# Nanobody edits against a head-tail adaptor protein from Actinomadura

The nanobody covered a largely nonpolar surface of the Actinomadura head-tail adaptor protein, where proline-containing loops flank a patch of β-strands. Proline rings and small alanine side chains offered places to pack, with polar groups lying among them.

Target sequence: MGNPVGAVMGLLAATLGPDSLTVIQPGPTDAHGDPAGPDARALVAGCQVQPAGSTENNDSGDTVTTRMRVYAPAYAPVTATSRIEWNTLPWDVEGEPQVWPGPTGAPHHMEFVIVRTTG

Starting nanobody: EVQLVESGGGVVQPGGSLRLSCVASRIILGLYSVAWYRQTPGNQRDWLATIATNGRTYYADSVKGRFTVSRDNAKNTVYLQMNSLRPEDTALYYCRDEILGYWGQGTLVTVSS

Predicted starting complex, target first:
Amino acid sequence: MGNPVGAVMGLLAATLGPDSLTVIQPGPTDAHGDPAGPDARALVAGCQVQPAGSTENNDSGDTVTTRMRVYAPAYAPVTATSRIEWNTLPWDVEGEPQVWPGPTGAPHHMEFVIVRTTG
Amino acid sequence: EVQLVESGGGVVQPGGSLRLSCVASRIILGLYSVAWYRQTPGNQRDWLATIATNGRTYYADSVKGRFTVSRDNAKNTVYLQMNSLRPEDTALYYCRDEILGYWGQGTLVTVSS
């Protein structure tokens, strides 16, 4: 028991599911607002991704917004401004990711919704 | 609490060299994209260089060929080697974790004759 973070991570690292996501943060911009440096990317393994619904936006019938709920390790580096690549597709984070405690009160997992609009 | 600490700043003559260090606590820098920025008074922080998790490096045009970013994962440290320094390189230099958005406190570099 010499590594309390490792012990908690060991329990959670038994994985929430088989999915991996790539978290993307936008790179820096210059004084004119144009891209200057690269986007930052991090892999997050051990996630579970589940359907969370779809809406159709339809004066023309052209667009569908698909939502997926993600269960991720509690320490996943995801923020409300993150973009996500999953299943080879780009997704946006909707709202604030939330960390939920486990039975001991320690962080157990993170939940957030990703959205994709097609049309 | 995540902390990034820059060091290695100082006073140097034009044409000289300095190596800056960025040491992290409570995160493993090798798992994140890490960047260097600089700031002069009254101006925004300017991006200079990034080292990605796969080791690929990127540079702003103003420093390309003169500055080199590198990482030593055993020391949890990212470096900025600055060569051929010019008076316009005088600034406060920061490192940043580009995934989580943590900044260091800055280290001052002064290039003057």
């Amino acid at each position: 028991m010499g590594n309390p973070v490792g012990a908690v991570m060991g329990l959670l690292a038994a994985t929430l599911g088989p999915d991996s996501l790539t978290v993307i943060q936008p790179g820096p911009t210059d004084a004119h607002g144009d891209p200057a440096g690269p986007d930052a990317r991090a892999l997050v393994a051990g996630c579970q991704v589940q359907p969370a619904g779809s809406t159709e936006n339809n004066d023309s019938g052209d667009t569908v917004t698909t939502r997926m709920r993600v269960y991720a390790p509690a320490y996943a580096p995801v923020t409300a401004t993150s973009r996500i690549e999953w299943n080879t597709l780009p997704w946006d984070v909707e709202g604030e990711p939330q960390v939920w405690p486990g039975p001991t009160g320690a962080p157990h997992h993170m939940e957030f919704v990703i959205v994709r609009t097609t049309g | 609490e995540v902390q990034l600490v820059e060091s290695g700043g100082g006073v140097v003559q034009p044409g000289g060299s300095l190596r800056l260090s960025c040491v992290a606590s409570r995160i493993i820098l090798g798992l994140y994209s890490v960047a260097w920025y600089r700031q002069t008074p009254g101006n925004q922080r300017d991006w200079l260089a990034t080292i990605a998790t796969n080791g690929r490096t990127y540079y702003a045009d103003s420093v390309k060929g003169r500055f080199t970013v590198s990482r030593d994962n055993a020391k949890n440290t990212v470096y900025l080697q600055m060569n051929s320094l010019r008076p316009e390189d005088t600034a406060l230099y920061y490192c940043r974790d580009e995934i989580l958005g943590y900044w260091g406190q800055g280290t001052l570099v002064t290039v003057s004759s």

Residues are numbered sequentially along each chain, without an antibody numbering scheme. All structures were computer models, and every effect on binding was predicted from them rather than measured.

At the start, the binder's framework residues Tyr37 and Trp47 rested on target Pro28, with Trp47 also covering Ala36, Gly37 and Pro38. Thr50 and Tyr58 of CDR2 met target Pro38, while Tyr32 and Ser33 of CDR1 met target Pro77 and Ala40, respectively. In CDR3, Ile99 lay against target Ala40, Arg41, Ala42 and Pro77, and Leu100 against that same proline.

## Tyr32 to Leu

Changing Tyr32 to Leu in CDR1 made the nanobody rank better, and this mutant became the best design so far. The smaller leucine still packed against target Pro77, while binder Thr53 gained a hydrogen bond to the backbone of target Arg41. Removing the bulky ring may have let the loops settle more comfortably.

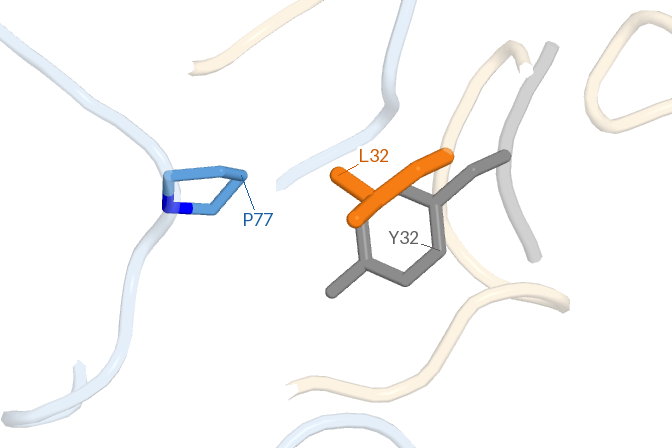
Tyr32 to Leu beside target Pro77, with the old side chain in gray, the new one in orange and the target in blue. Each close-up shows one of several predicted models, with close polar atoms joined by dashes; the text goes by what most predictions agree on, which may be fewer bonds.

## Ser33 to Gln, Thr50 to Ile and Glu98 to Gln

The mutant combining Ser33 to Gln, Thr50 to Ile and Glu98 to Gln, one edit in each CDR, scored far below the best design so far. Ser33 and Thr50 had rested on target Ala40 and Pro38, and Glu98 had only grazed the surface. The model found no reliable placement for this mutant, so no single edit could be blamed.

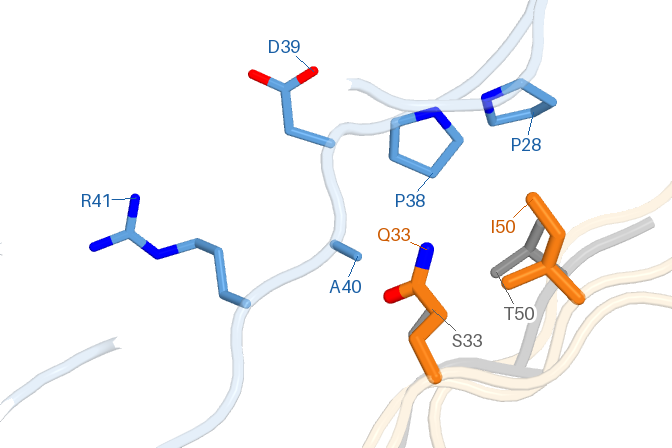
Ser33 to Gln and Thr50 to Ile near target Pro38, Asp39 and Ala40.

## Thr53 to Ser

Thr53 to Ser, in CDR2, left the ranking about the same and was not kept. Threonine had hydrogen-bonded to the backbone of target Arg41 and packed against Ala42, whereas serine only brushed Arg41. Those contacts apparently counted for little, which cast doubt on the hydrogen bond as the source of the Leu32 gain.

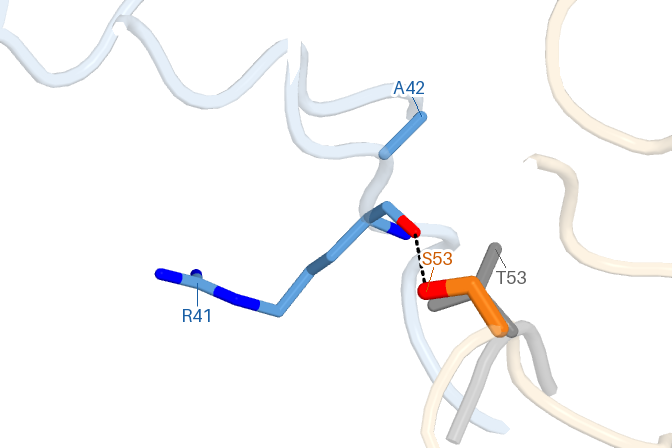
Thr53 to Ser beside target Arg41 and Ala42.

## Glu98 to Gly

With Glu98 changed to Gly in CDR3, the nanobody was far less likely to bind, by the model. Its position on the target became uncertain, a result that glutamate's faint contacts with target Gln25, Pro28 and Ala40 did not explain. Glycine may have loosened the loop that presented binder Ile99.

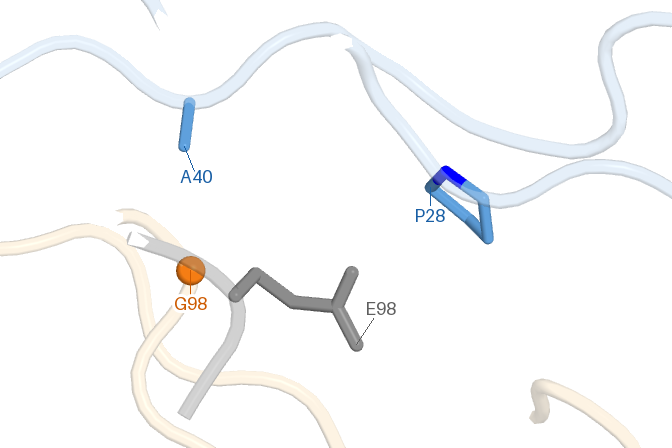
Glu98 to Gly near target Pro28 and Ala40.

## Thr53 to Met

The Thr53 to Met mutant ranked lower than the best design so far. Methionine gave up the contacts with target Arg41 and Ala42 for a glancing one with Leu43. Since serine had been tolerated, the likelier problem was fitting a long side chain beside this strand.

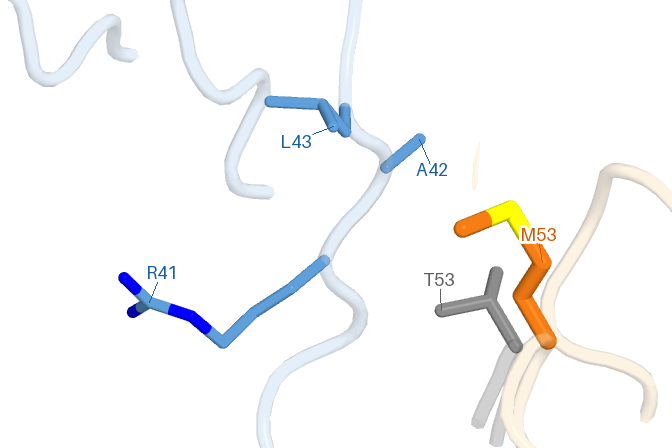
Thr53 to Met alongside target Arg41, Ala42 and Leu43.

## Thr53 to Glu, Glu98 to Val and Ile99 to Gly

Together, Thr53 to Glu, Glu98 to Val and Ile99 to Gly underperformed in silico by a wide margin. No dependable complex emerged. Glycine removed the side chain that had covered target Ala40, Arg41, Ala42 and Pro77, a plausible cost, though its effect could not be separated from the other edits.

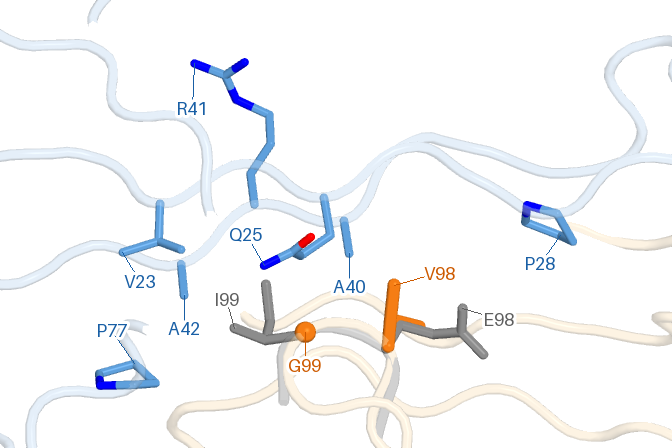
Ile99 to Gly and Glu98 to Val, laid onto the earlier pose near target Gln25, Ala40 and Pro77.

## Thr53 to Ala

Replacing Thr53 with Ala gave a mutant that scored about level with the best design so far, and threonine stayed. The binder shifted, and alanine held no lasting contact with the target. As with serine, the hydrogen bond to target Arg41 seemed dispensable.

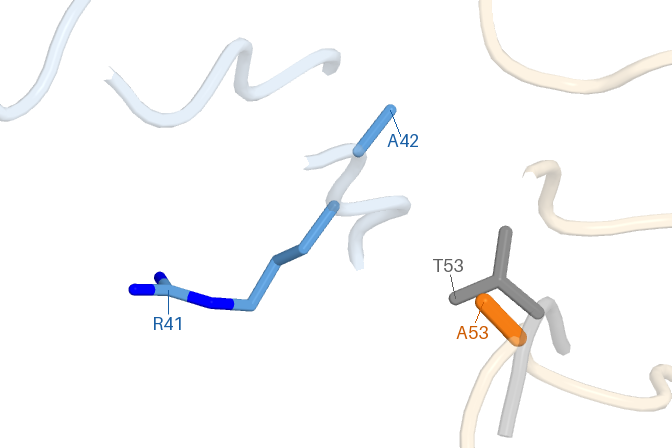
Thr53 to Ala next to target Arg41 and Ala42.

## Arg26 to Lys

Arg26 to Lys, in CDR1, made little difference to the ranking and was set aside. Neither side chain engaged the target consistently, and the edit preserved the positive charge, so the interface probably had little to respond to.

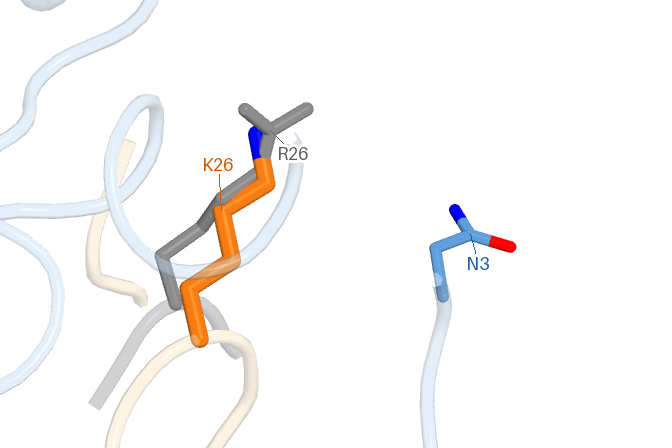
Arg26 to Lys, shown with target Asn3.

## Ile99 to Leu

The Ile99 to Leu mutant outperformed the best design so far in silico and replaced it, carrying Leu32 along. Leucine kept the packing against target Ala40, Arg41, Ala42 and Pro77 and also reached Val23. A backbone hydrogen bond to target Gln25 disappeared, and binder Leu32 drew away from target Pro77. Leucine branches farther from the backbone than isoleucine, and that shape may have fitted the nonpolar patch well enough to outweigh both losses.

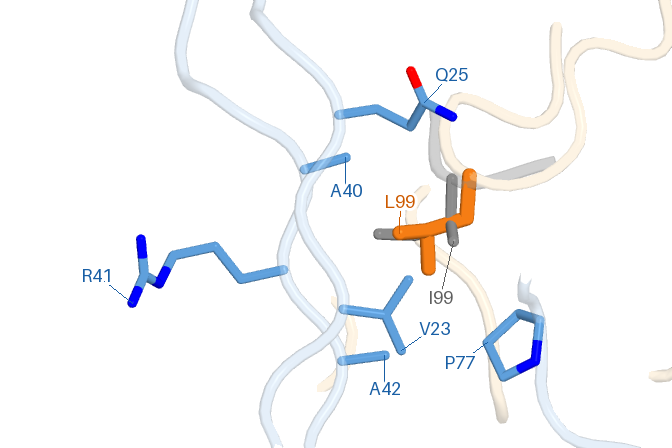
Ile99 to Leu among target Val23, Gln25, Ala40, Arg41, Ala42 and Pro77.

## Leu32 to Pro

Leu32 to Pro ranked far worse. Leucine's light touch on target Pro77 vanished and the binder moved, bringing its Ile28 onto target Tyr75 and breaking its Thr53 hydrogen bond. With so little direct contact to lose at position 32, the cost more likely came from proline constraining the CDR1 backbone.

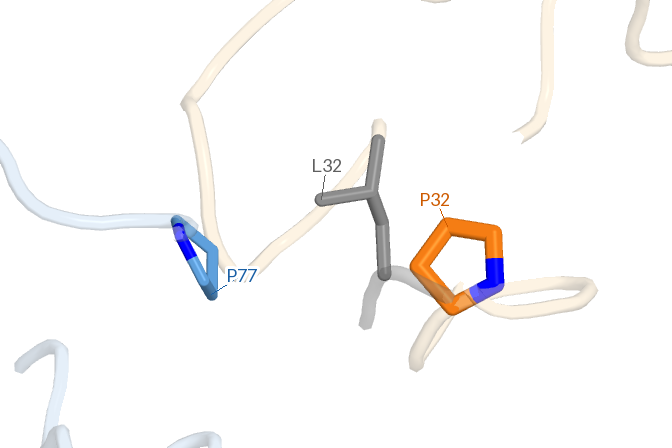
Leu32 to Pro near target Pro77.

## Ser33 to Thr, Thr50 to Lys and Leu100 to Met

By the model, the mutant carrying Ser33 to Thr, Thr50 to Lys and Leu100 to Met was much less likely to bind. The original residues had met target Ala40, Pro38 and Pro77, respectively, but their replacements could not be placed with confidence. A long, charged lysine may suit Pro38 poorly, although that edit was never tested alone.

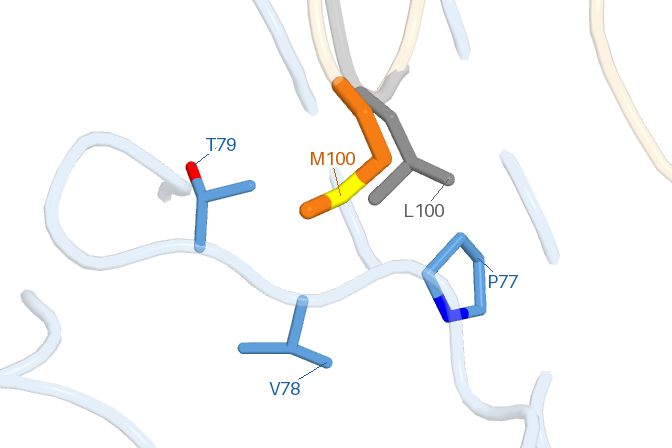
Leu100 to Met, laid onto the earlier pose beside target Pro77, Val78 and Thr79.

## Leu31 to Pro, Ser33 to Glu and Thr50 to Leu

Combining Leu31 to Pro, Ser33 to Glu and Thr50 to Leu produced a mutant that ranked far lower. In a shifted pose, binder Pro31 packed against target Ala42, Tyr75 and Pro77, where leucine had only skimmed Ala42. Binder Glu33 kept target Ala40 and added a hydrogen bond to the Arg41 backbone. The binder's Leu50 stayed on target Pro38, and its Ile28 reached target Tyr75. These added contacts did not explain the result.

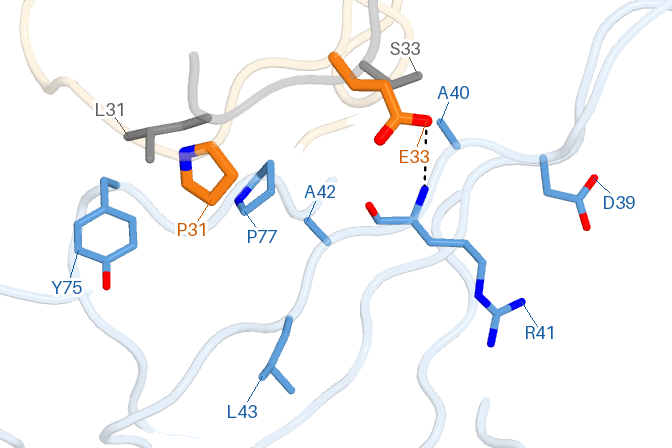
Ser33 to Glu and Leu31 to Pro with target Ala40, Arg41, Ala42, Tyr75 and Pro77.

## Leu100 to Arg

Leu100 to Arg, in CDR3, ranked roughly even with the best design so far and was not adopted. Arginine preserved the packing against target Pro77 and added a hydrogen bond to the backbone of Tyr75. The binder also shifted, and that movement, or the cost of shielding a charge from water, may have offset the new bond.

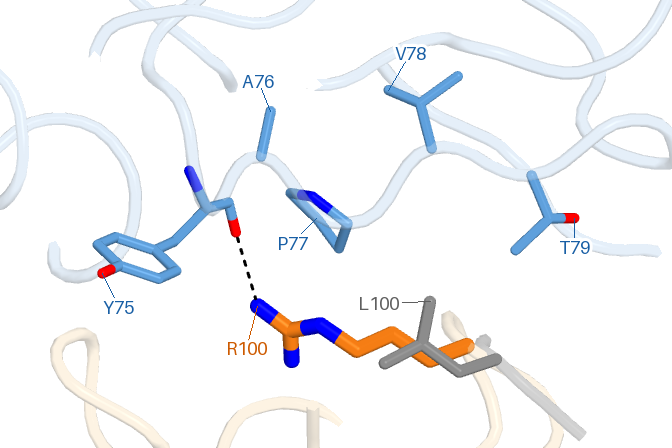
Leu100 to Arg beside target Tyr75, Ala76 and Pro77.

## Leu99 to Glu

The Leu99 to Glu mutant scored far below the best design so far. Leucine had nestled among target Val23, Ala40, Arg41, Ala42 and Pro77, whereas glutamate yielded no convincing arrangement. Burying a carboxylate in this mostly nonpolar site was probably too costly, even with Arg41 nearby.

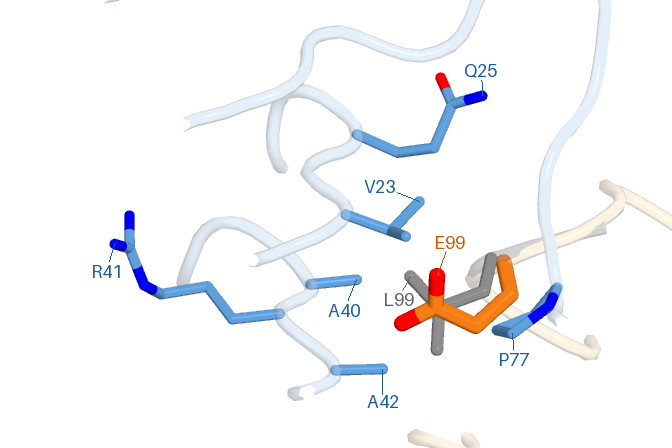
Leu99 to Glu, laid onto the earlier pose among target Val23, Ala40, Arg41 and Pro77.

## Thr50 to Trp

Changing Thr50 to Trp in CDR2 made the design rank much worse. Threonine had sat against target Pro38, and with tryptophan the model could not settle on a pose. Binder Trp47 and Tyr58 already contacted that proline, likely leaving no room for another large ring.

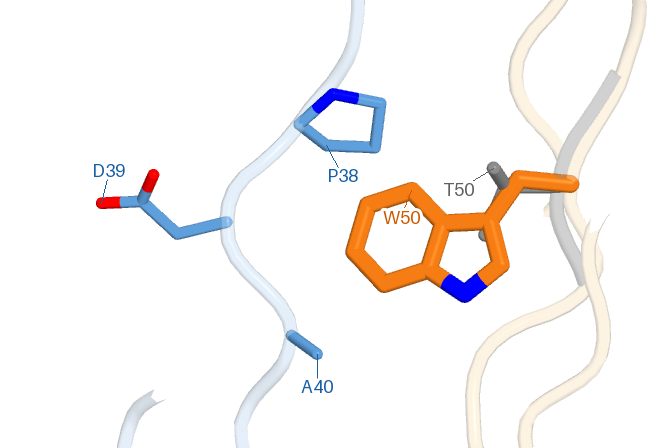
Thr50 to Trp, laid onto the earlier pose near target Pro38, Asp39 and Ala40.

## Gly30 to Arg, Leu32 to Trp and Leu100 to Arg

The mutant with Gly30 to Arg, Leu32 to Trp and Leu100 to Arg ranked higher and became the best design so far. In CDR1, Arg30 packed against target Tyr75, where glycine had made no stable contact, and binder Leu31 gained packing on target Tyr75 and Pro77. Trp32 held no steady contact, and binder Ser33 left target Ala40. Arg100 again lay on target Pro77 and hydrogen-bonded to the Tyr75 backbone. Because Arg100 alone had been neutral, the gain probably needed one or both CDR1 edits, perhaps acting with it.

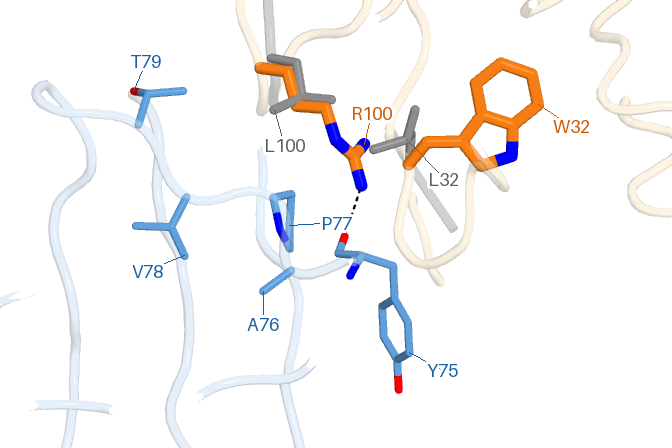
Leu100 to Arg and Leu32 to Trp with target Tyr75, Ala76 and Pro77.

## Leu99 to Ile

Returning Leu99 to Ile heavily underperformed the best design so far in silico. Isoleucine recovered the backbone hydrogen bond to target Gln25 and packing on Ala42, but lost Val23. Elsewhere, binder Arg30 left target Tyr75, binder Leu31 left target Pro77, and binder Arg100 lost its hydrogen bond. Side-chain shape at position 99 thus appeared to influence how both CDR1 and CDR3 met the target.

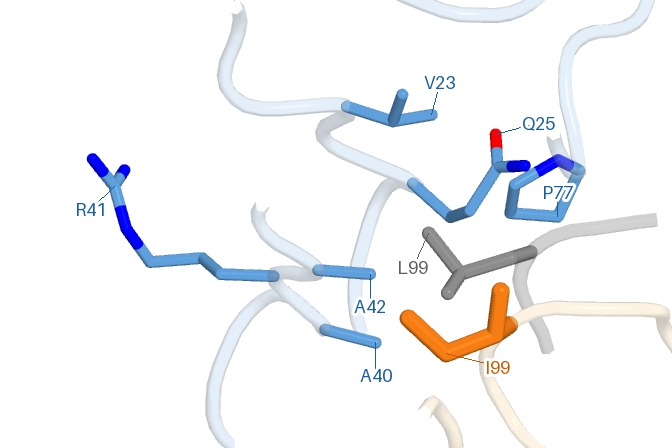
Leu99 to Ile among target Val23, Gln25, Ala40, Arg41, Ala42 and Pro77.

## The final design and what the target wants

The best design overall carried Gly30 to Arg, Tyr32 to Trp, Ile99 to Leu and Leu100 to Arg. It ranked far better than the start, and its interface was predicted with confidence.

Final nanobody: EVQLVESGGGVVQPGGSLRLSCVASRIILRLWSVAWYRQTPGNQRDWLATIATNGRTYYADSVKGRFTVSRDNAKNTVYLQMNSLRPEDTALYYCRDELRGYWGQGTLVTVSS

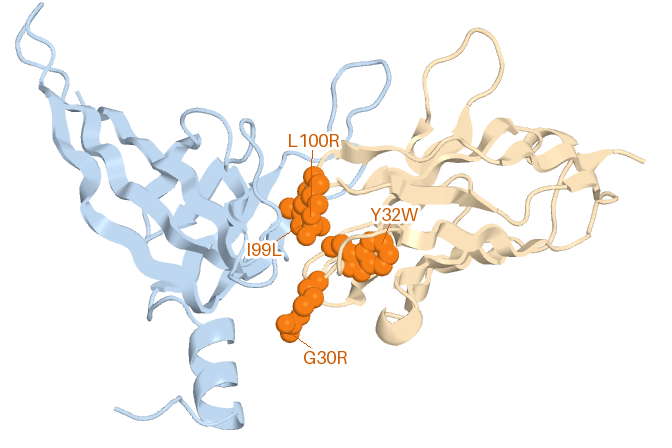
The whole final complex, with the target in pale blue, the binder in pale orange and the side chains that differ from the start as orange spheres.

The predictions favored leucine at binder position 99, against target Val23, Ala40, Arg41 and Pro77. It scored above isoleucine in both backgrounds and far above glutamate. Around target Tyr75 and Pro77, the favored combination used binder Arg30, Leu31 and Arg100, whose long or nonpolar side chains supplied packing, with Arg100 adding a hydrogen bond to the target backbone. Their separate contributions, and that of Trp32, remained unresolved.

Binder Tyr37, Trp47 and Tyr58 provided aromatic cover for target Pro28 and Pro38 and were never varied. Beside them, the predictions favored keeping the small Thr50, since every mutant that enlarged it ranked far worse, though only tryptophan was tested alone. Position 53 accepted threonine, serine or alanine, so small size seemed to matter more than hydrogen bonding. The edits to avoid, by the model, were proline at 32, bulk at 50 or 53, glycine at 98, and a negative charge or a return to isoleucine at 99.